Q: A tryptophan, the only one in its chain, sits on a strand at the binding site of this target, a PIN domain-containing protein from Chloroflexota. The binder is a nanobody, and both chains are numbered sequentially, with no antibody numbering scheme.

Target: MAQRSLRIFVDTSVIIAAVLSPSGGARQVFLLGEAGILHLIVGSNVLREADEVVRRKIPESLPLLAQLLTASHIETSRKPTEKESKTAQTHVLYLPDALVLAEAIATQPDWFITHDKEHFLNQRSNMQLSFAIGTPGDLILAIKANYRDS

Starting nanobody: QVQLVESGGGLVQAGGSLRLSCAASGRPIFLFNMAWFRQAPGKEREFVAAVSVDGSTNYADSVKGRFTISRDNAKNTVFLQMNSLKPEDTAVYYCAARNPQQITYTPETFLYWGQGTQVTVSS

Folding the sequences together gives this model.
Amino acid sequence: MAQRSLRIFVDTSVIIAAVLSPSGGARQVFLLGEAGILHLIVGSNVLREADEVVRRKIPESLPLLAQLLTASHIETSRKPTEKESKTAQTHVLYLPDALVLAEAIATQPDWFITHDKEHFLNQRSNMQLSFAIGTPGDLILAIKANYRDS
Amino acid sequence: QVQLVESGGGLVQAGGSLRLSCAASGRPIFLFNMAWFRQAPGKEREFVAAVSVDGSTNYADSVKGRFTISRDNAKNTVFLQMNSLKPEDTAVYYCAARNPQQITYTPETFLYWGQGTQVTVSS
């Protein structure tokens, strides 16, 4: 039996996808957070970036963003240590994404979910991390497979 | 943090069988690809068998057909059934866990290791 809810670190691209698409996998992950099935986590940099993107591109969705974050009971991660930041930089050269990865490392998640192909999804086989990297769809499939077999 | 504890090792005559168990705690094993490695005295640690998160298995050529790896995610345990044992199977056997997204099964790709259990196959 699993000992606790899976801990899912969510990046900016997934938050934006959840805002934009009510029937997509990203929204489903937020609904699973609301149901208490998943434990969602976000970093300070991810929150700031998500707020900036929504304000700039779809300001009419700011209430929805707030609702998704609140209803899902999302946890805000602590700031990463210098060591965690350096570890992230060994995996990701693009500094904004390295900061996001450092926030993820600090939370000790089970999964890091993203839509970023260039810096995360296409590079994940070269990263020795204690958690999986995938899309919201990848996570949902993994949950379904485990649920059937448990 | 994942803790792995092997059991079931011992002394057995050639042609015999043993079943190793690896009990995991801290995190559920369904998050990981799980593997057994072994190390004979004076030799490098070598891959024996792996079972992926999707249930697929992979075996070293030297053990194919004789060993069977399995996982029980509900009990958070991995097993290695070893049949038709030979003296060259004598080694310390280690359970290990890794991120399922890495491809190569070398020891360097594994995050968590057990303490090992001795298997000795006498002629």

How do they meet?

A: Every structure and outcome here is computed, and none has been measured in the laboratory. In the binder's CDR1 loop, Arg27 forms a salt bridge with target Asp110, while Phe30 and Leu31 rest against target Leu6. Its CDR3 loop follows the target from Arg124 to Ile133, making several hydrogen bonds to the backbone.

Q: In the first trial, would Phe110Trp make the binder hold the target more firmly?

A: No, far less firmly, by prediction. Binder Phe110, in CDR3, only grazes target Gln128, yet the variant has no reliable docking position. So slight a contact explains little; perhaps the larger ring disturbs the loop's own shape.

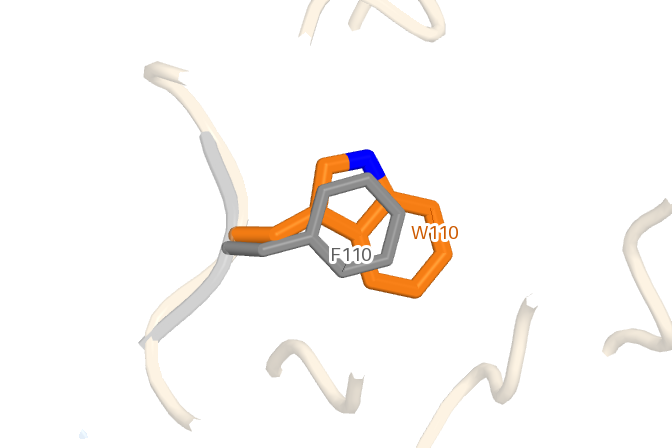
Phe110Trp laid onto the earlier design's pose, with the old side chain gray and the new one orange; target residues, blue in these close-ups, are too distant to be drawn. Dashes in these pictures mark polar contacts in a single prediction; the text counts only contacts that most of the models share.

Q: Do Leu31Tyr and Ile103Leu together make the binder stickier?

A: No, it is predicted to be much less sticky. Binder Leu31 lies against target Leu6 and Asp110, while Ile103 in CDR3 has no lasting contact. The variant cannot be placed with confidence, and the two effects cannot be separated.

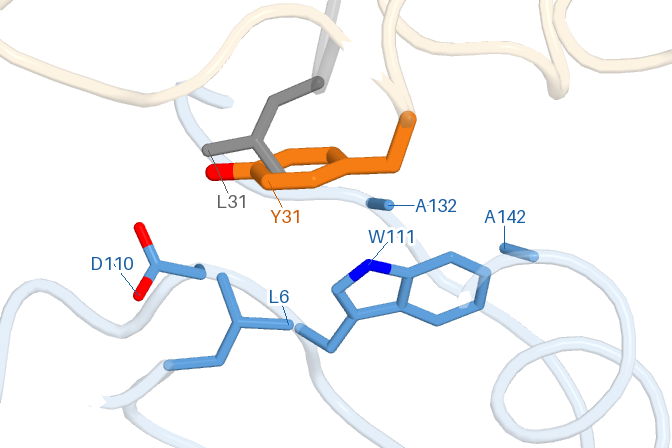
Leu31Tyr with target Leu6, Asp110, Trp111, Ala132 and Ala142.

Q: Is a variant with Gln101Val and Tyr112Asp likely to gain or lose affinity?

A: It is likely to lose a great deal. Binder Gln101 sits against target Arg124, Ala132 and Ile133 and hydrogen-bonds to the Ile133 backbone, whereas binder Tyr112 just brushes target Ser130. No dependable complex emerges. Valine is shorter and has no polar tip, which may matter, but the new aspartate could also be responsible.

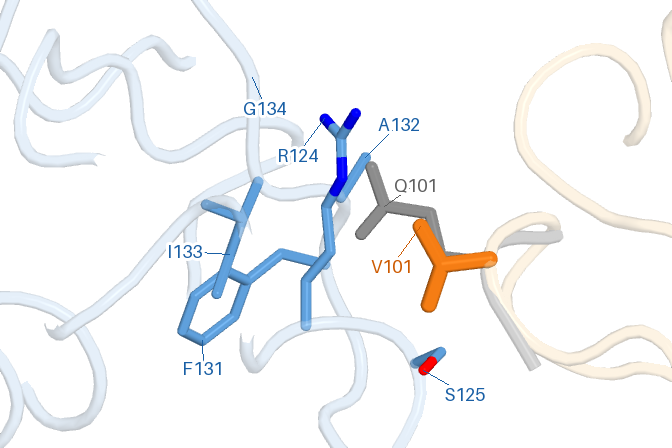
Gln101Val laid onto the earlier design's pose, with target Arg124, Phe131, Ala132 and Ile133.

Q: Is binding better after Gln101Phe with Leu111Phe?

A: No, predicted binding is far worse. Alongside the contacts of Gln101, this puts at stake those of binder Leu111 with target Gln128 and Ser130. The variant's position is uncertain. Two rigid rings may fit poorly where CDR3 runs close to the target backbone, though either alone could be the cause.

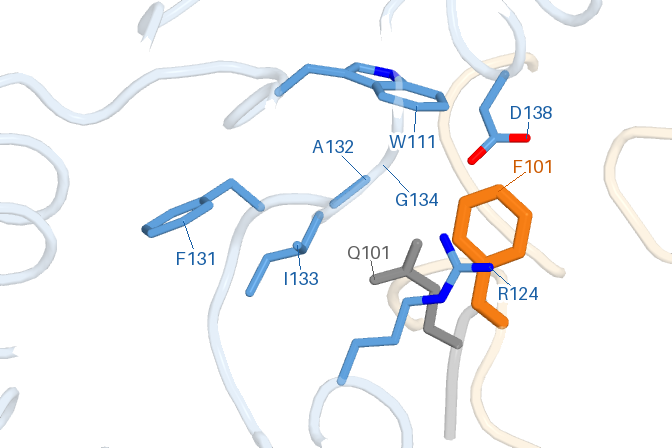
Gln101Phe with target Trp111, Arg124, Phe131, Ala132 and Ile133.

Q: Does Asn99His improve the fit at the interface?

A: No, modelled binding worsens sharply. Binder Asn99, in CDR3, hydrogen-bonds to the backbone of target Leu129 and Phe131, and with histidine there is no convincing placement. The ring may be too bulky or wrongly shaped for this spot.

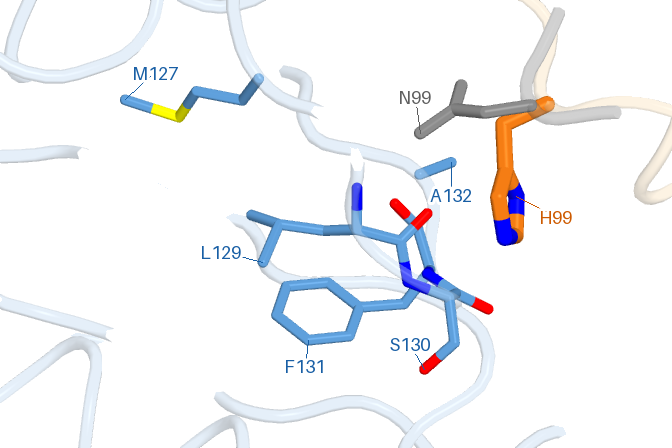
Asn99His with target Leu129, Ser130, Phe131 and Ala132.

Q: What is the effect of Pro28Glu and Phe30Tyr on affinity?

A: Predicted affinity falls steeply. Binder Pro28 lightly touches target Gln3, and Phe30 nestles against target Leu6 and Asn146. The variant finds no trustworthy arrangement. Losing proline could loosen CDR1, or the tyrosine hydroxyl could be unwelcome beside the leucine.

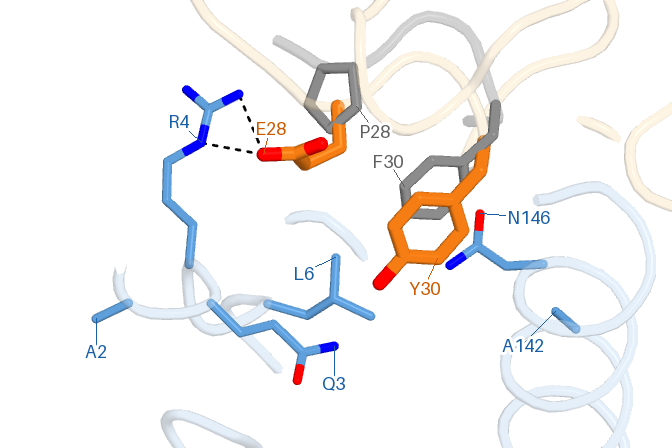
Phe30Tyr and Pro28Glu with target Gln3, Arg4, Leu6, Ala142 and Asn146.

Q: With Ile103Phe and Leu111Gly, would the binder grip more firmly?

A: No, the computed grip is much weaker, and the docking is unresolved. Binder Ile103 has no regular partner to lose, but glycine removes the side chain that Leu111 sets against target Gln128 and Ser130. That may contribute, as may the added ring. The starting nanobody remains the best design so far.

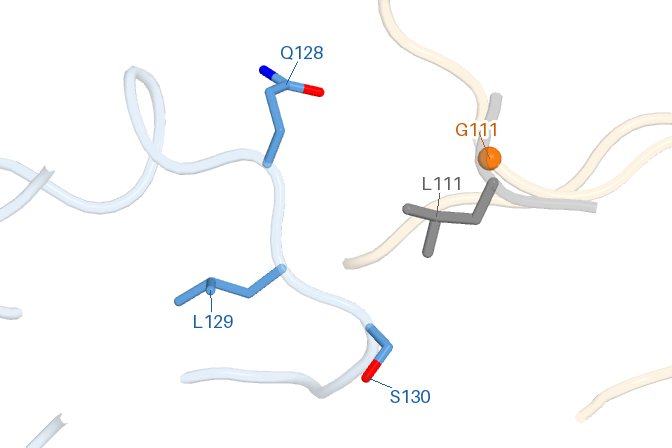
Leu111Gly with target Gln128, Leu129 and Ser130.

Q: Do Leu31Tyr and Val53Gly make it stickier?

A: Yes, it is predicted to be stickier, and both substitutions are carried forward. Where binder Leu31 touched target Leu6 and Asp110, Tyr31 hydrogen-bonds to the Asp110 backbone and lies against target Trp111 and Ala132. Tyrosine offers both a broad ring and a polar tip, which suits this mixed surface. In CDR2, Val53 had no stable contact, and Gly53 skims target Asp149.

Binder Pro28 also gains contact with target Arg4 and Leu6, and Phe30 with target Ala142. Binder Arg27 and Asn99 each give up a backbone hydrogen bond, and Gln101 no longer presses on target Ile133. Since Tyr31 fared badly with a different partner, glycine may make room for it, but neither substitution is tested alone.

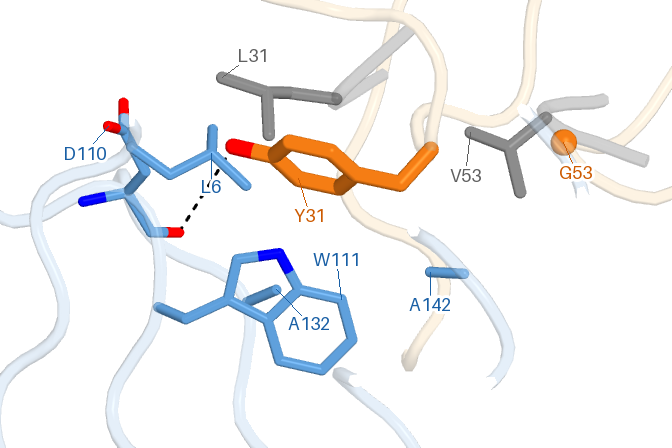
Leu31Tyr and Val53Gly with target Leu6, Asp110, Trp111, Ala132 and Ala142.

Q: Is adding Ile29Leu and Ile103Leu likely to gain or lose affinity?

A: It is likely to gain, and both are kept. Binder position 29, in CDR1, has no consistent contact either way. Ile103 by now rests on target Ser125, as does Leu103, while binder Phe30 loses target Ala142. These contacts do not explain the gain. Tyr31 and Leu103 did poorly together in the second trial, so their value seems to depend on the surrounding residues.

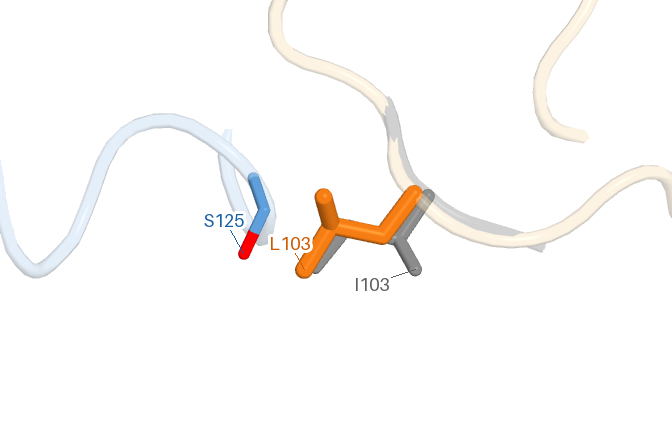
Ile103Leu with target Ser125.

Q: Is binding better after Tyr31Leu and Gln101His?

A: No, it is predicted to be far worse than for the best design so far. Restoring leucine removes the tyrosine that engages target Asp110, Trp111 and Ala132. Histidine replaces a glutamine that now hydrogen-bonds to the target Phe131 backbone and leans on Arg124 and Ala132. With both loops altered, no credible complex appears, and the blame cannot be divided.

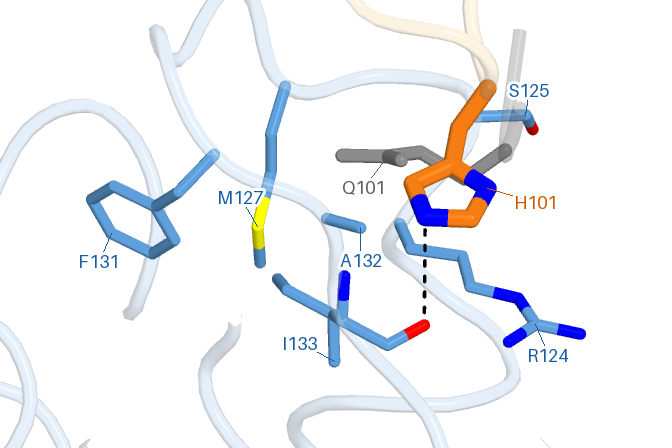
Gln101His with target Arg124, Ser125, Phe131, Ala132 and Ile133.

Q: Does Asn99Leu improve complementarity?

A: Yes, modelled binding improves, and Leu99 is carried forward. At this stage binder Asn99 hydrogen-bonds to the backbone of target Ser130 and Ala132 and touches Phe131 and Ala132. Leucine gives up those bonds but fits against all three residues.

Because it is the only substitution, the credit is its own. Burying a nonpolar side chain of roughly asparagine's shape seems to be worth more than the hydrogen bonds. Histidine, tried in the starting design, is both polar and ring-shaped, which may explain the contrast.

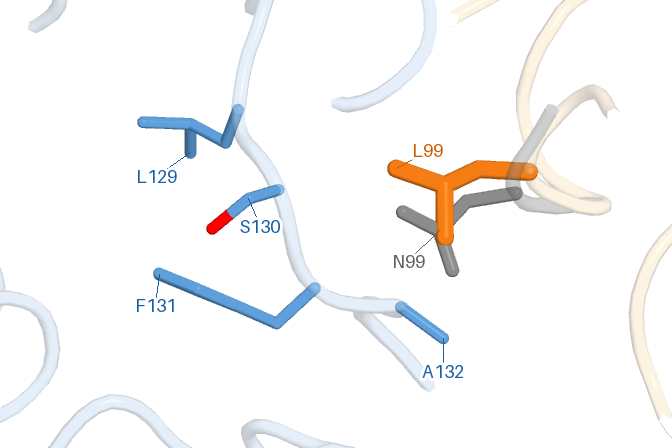
Asn99Leu with target Leu129, Ser130, Phe131 and Ala132.

Q: How do Arg98Gln and Tyr105Phe affect affinity?

A: Predicted affinity increases, and both join the best design so far. Neither CDR3 position keeps contact with the target, before or after, and binder Gln102 loses a hydrogen bond to the target Met127 backbone. The contacts offer no explanation, though removing a charge and a hydroxyl might change how the loop settles.

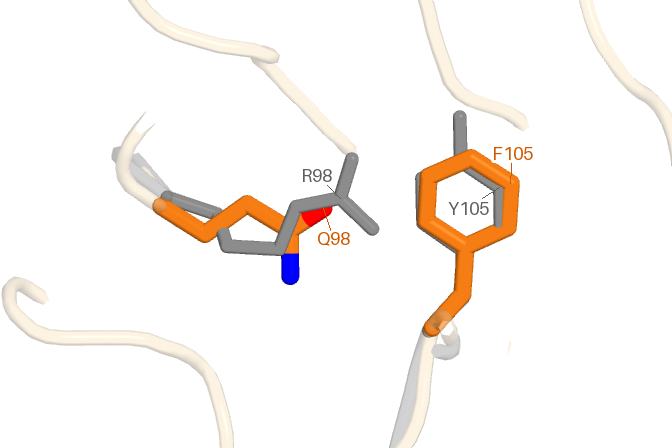
Arg98Gln and Tyr105Phe, with no target residue near enough to be drawn.

Q: Would Gly53Gln with Gln101His give a firmer hold?

A: No, the predicted hold is far weaker. Binder Gly53 only skirts target Ala145 and Asp149, whereas Gln53 reaches target Ala142. His101 trades the hydrogen bond to the target Phe131 backbone for bonds to the backbone of Arg124 and Ile133. It keeps touching Arg124 and Ala132 and adds Ile133, while binder Pro100 meets target Trp111.

More contacts evidently need not mean a better design. A side chain at 53 may crowd the target's helix, or histidine may shift CDR3 unfavorably.

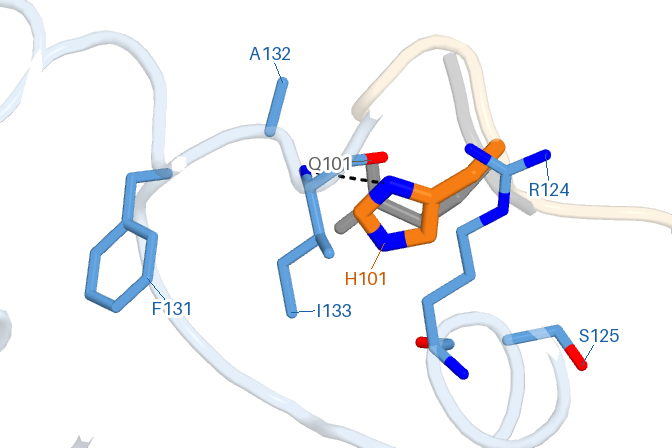
Gln101His with target Arg124, Ser125, Phe131, Ala132 and Ile133.

Q: Do Asp54Gly and Leu111Glu make the binder stickier?

A: No, it is expected to be much less sticky. Binder Asp54, in CDR2, grazes target Ala145, and glycine loses even that. Glu111 lies against target Ser130 just as Leu111 does, but brings a charge that gains no salt bridge with the target. That could be costly, as could a second consecutive glycine loosening CDR2.

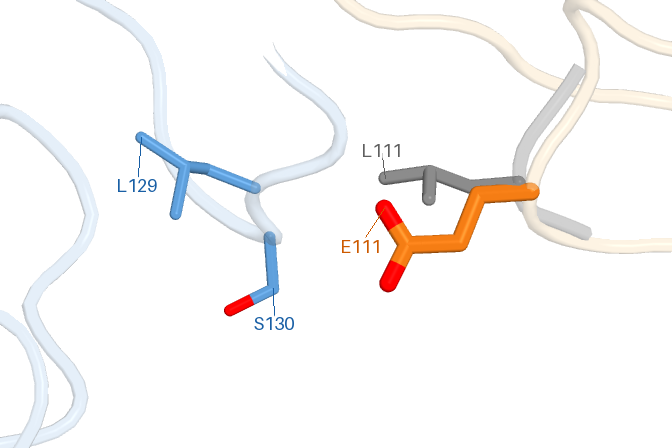
Leu111Glu with target Leu129 and Ser130.

Q: Is Glu108Gln likely to gain or lose affinity?

A: Likely neither; predicted affinity holds about level, and the substitution is not kept. Binder Glu108, in CDR3, by now has only a glancing contact with target Gln128, and glutamine has none that persists. The charge here appears to matter little.

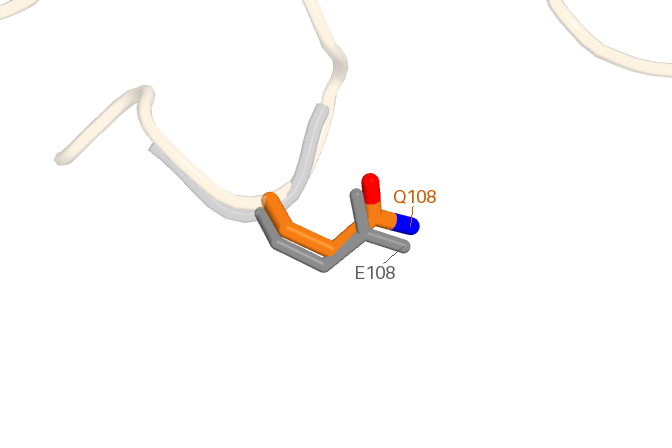
Glu108Gln, with no target residue near enough to be drawn.

Q: Is binding better after Phe30Arg?

A: No, computed binding is far worse. Binder Phe30 sits against target Leu6 and Asn146, and the arginine variant cannot be docked reliably. A flexible, charged side chain is probably a poor replacement for a nonpolar ring beside that leucine.

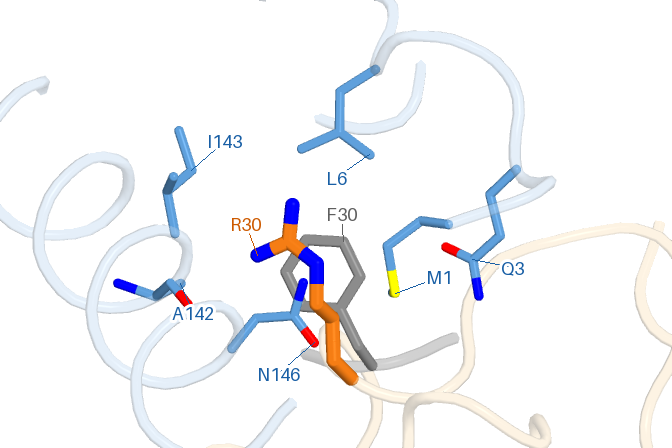
Phe30Arg laid onto the earlier design's pose, with target Gln3, Leu6, Ala142, Ile143 and Asn146.

Q: Which design is best overall?

A: The one from the twelfth trial, carrying Ile29Leu, Leu31Tyr, Val53Gly, Arg98Gln, Asn99Leu, Ile103Leu and Tyr105Phe. It is predicted to bind far better than the starting nanobody, with a confidently modelled interface.

Its sequence is: QVQLVESGGGLVQAGGSLRLSCAASGRPLFYFNMAWFRQAPGKEREFVAAVSGDGSTNYADSVKGRFTISRDNAKNTVFLQMNSLKPEDTAVYYCAAQLPQQLTFTPETFLYWGQGTQVTVSS

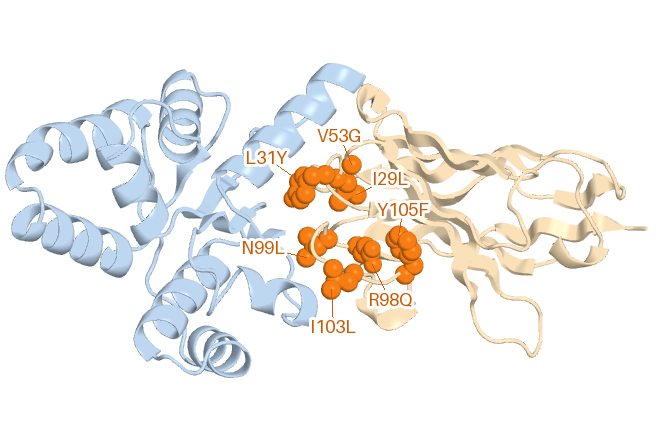
The whole final complex, with the target pale blue, the binder pale orange and the side chains that differ from the start as orange spheres.

Q: What does this target want from a binder?

A: In CDR1, the predictions favor a nonpolar ring at 30 against target Leu6 and Asn146. They favor tyrosine at 31, reaching target Asp110, Trp111 and Ala132, when it is accompanied by glycine at 53. Binder Arg27 supplies the salt bridge to target Asp110, and framework Asn73 hydrogen-bonds to target Asn146, though neither is varied.

In CDR3, they favor leucine at 99 against target Ser130, Phe131 and Ala132, glutamine at 101 between target Arg124 and that stretch, and leucines at 103 and 111 against target Ser125 and Ser130. Binder Leu29, Gln98 and Phe105 arrive in favorable pairs without steady target contact.

The clearest things to avoid, each tested alone, are arginine at binder position 30, histidine at 99 and tryptophan at 110. Every replacement of binder Gln101 or Leu111 also fares badly in prediction, but always alongside another substitution, so the case for keeping them is less certain.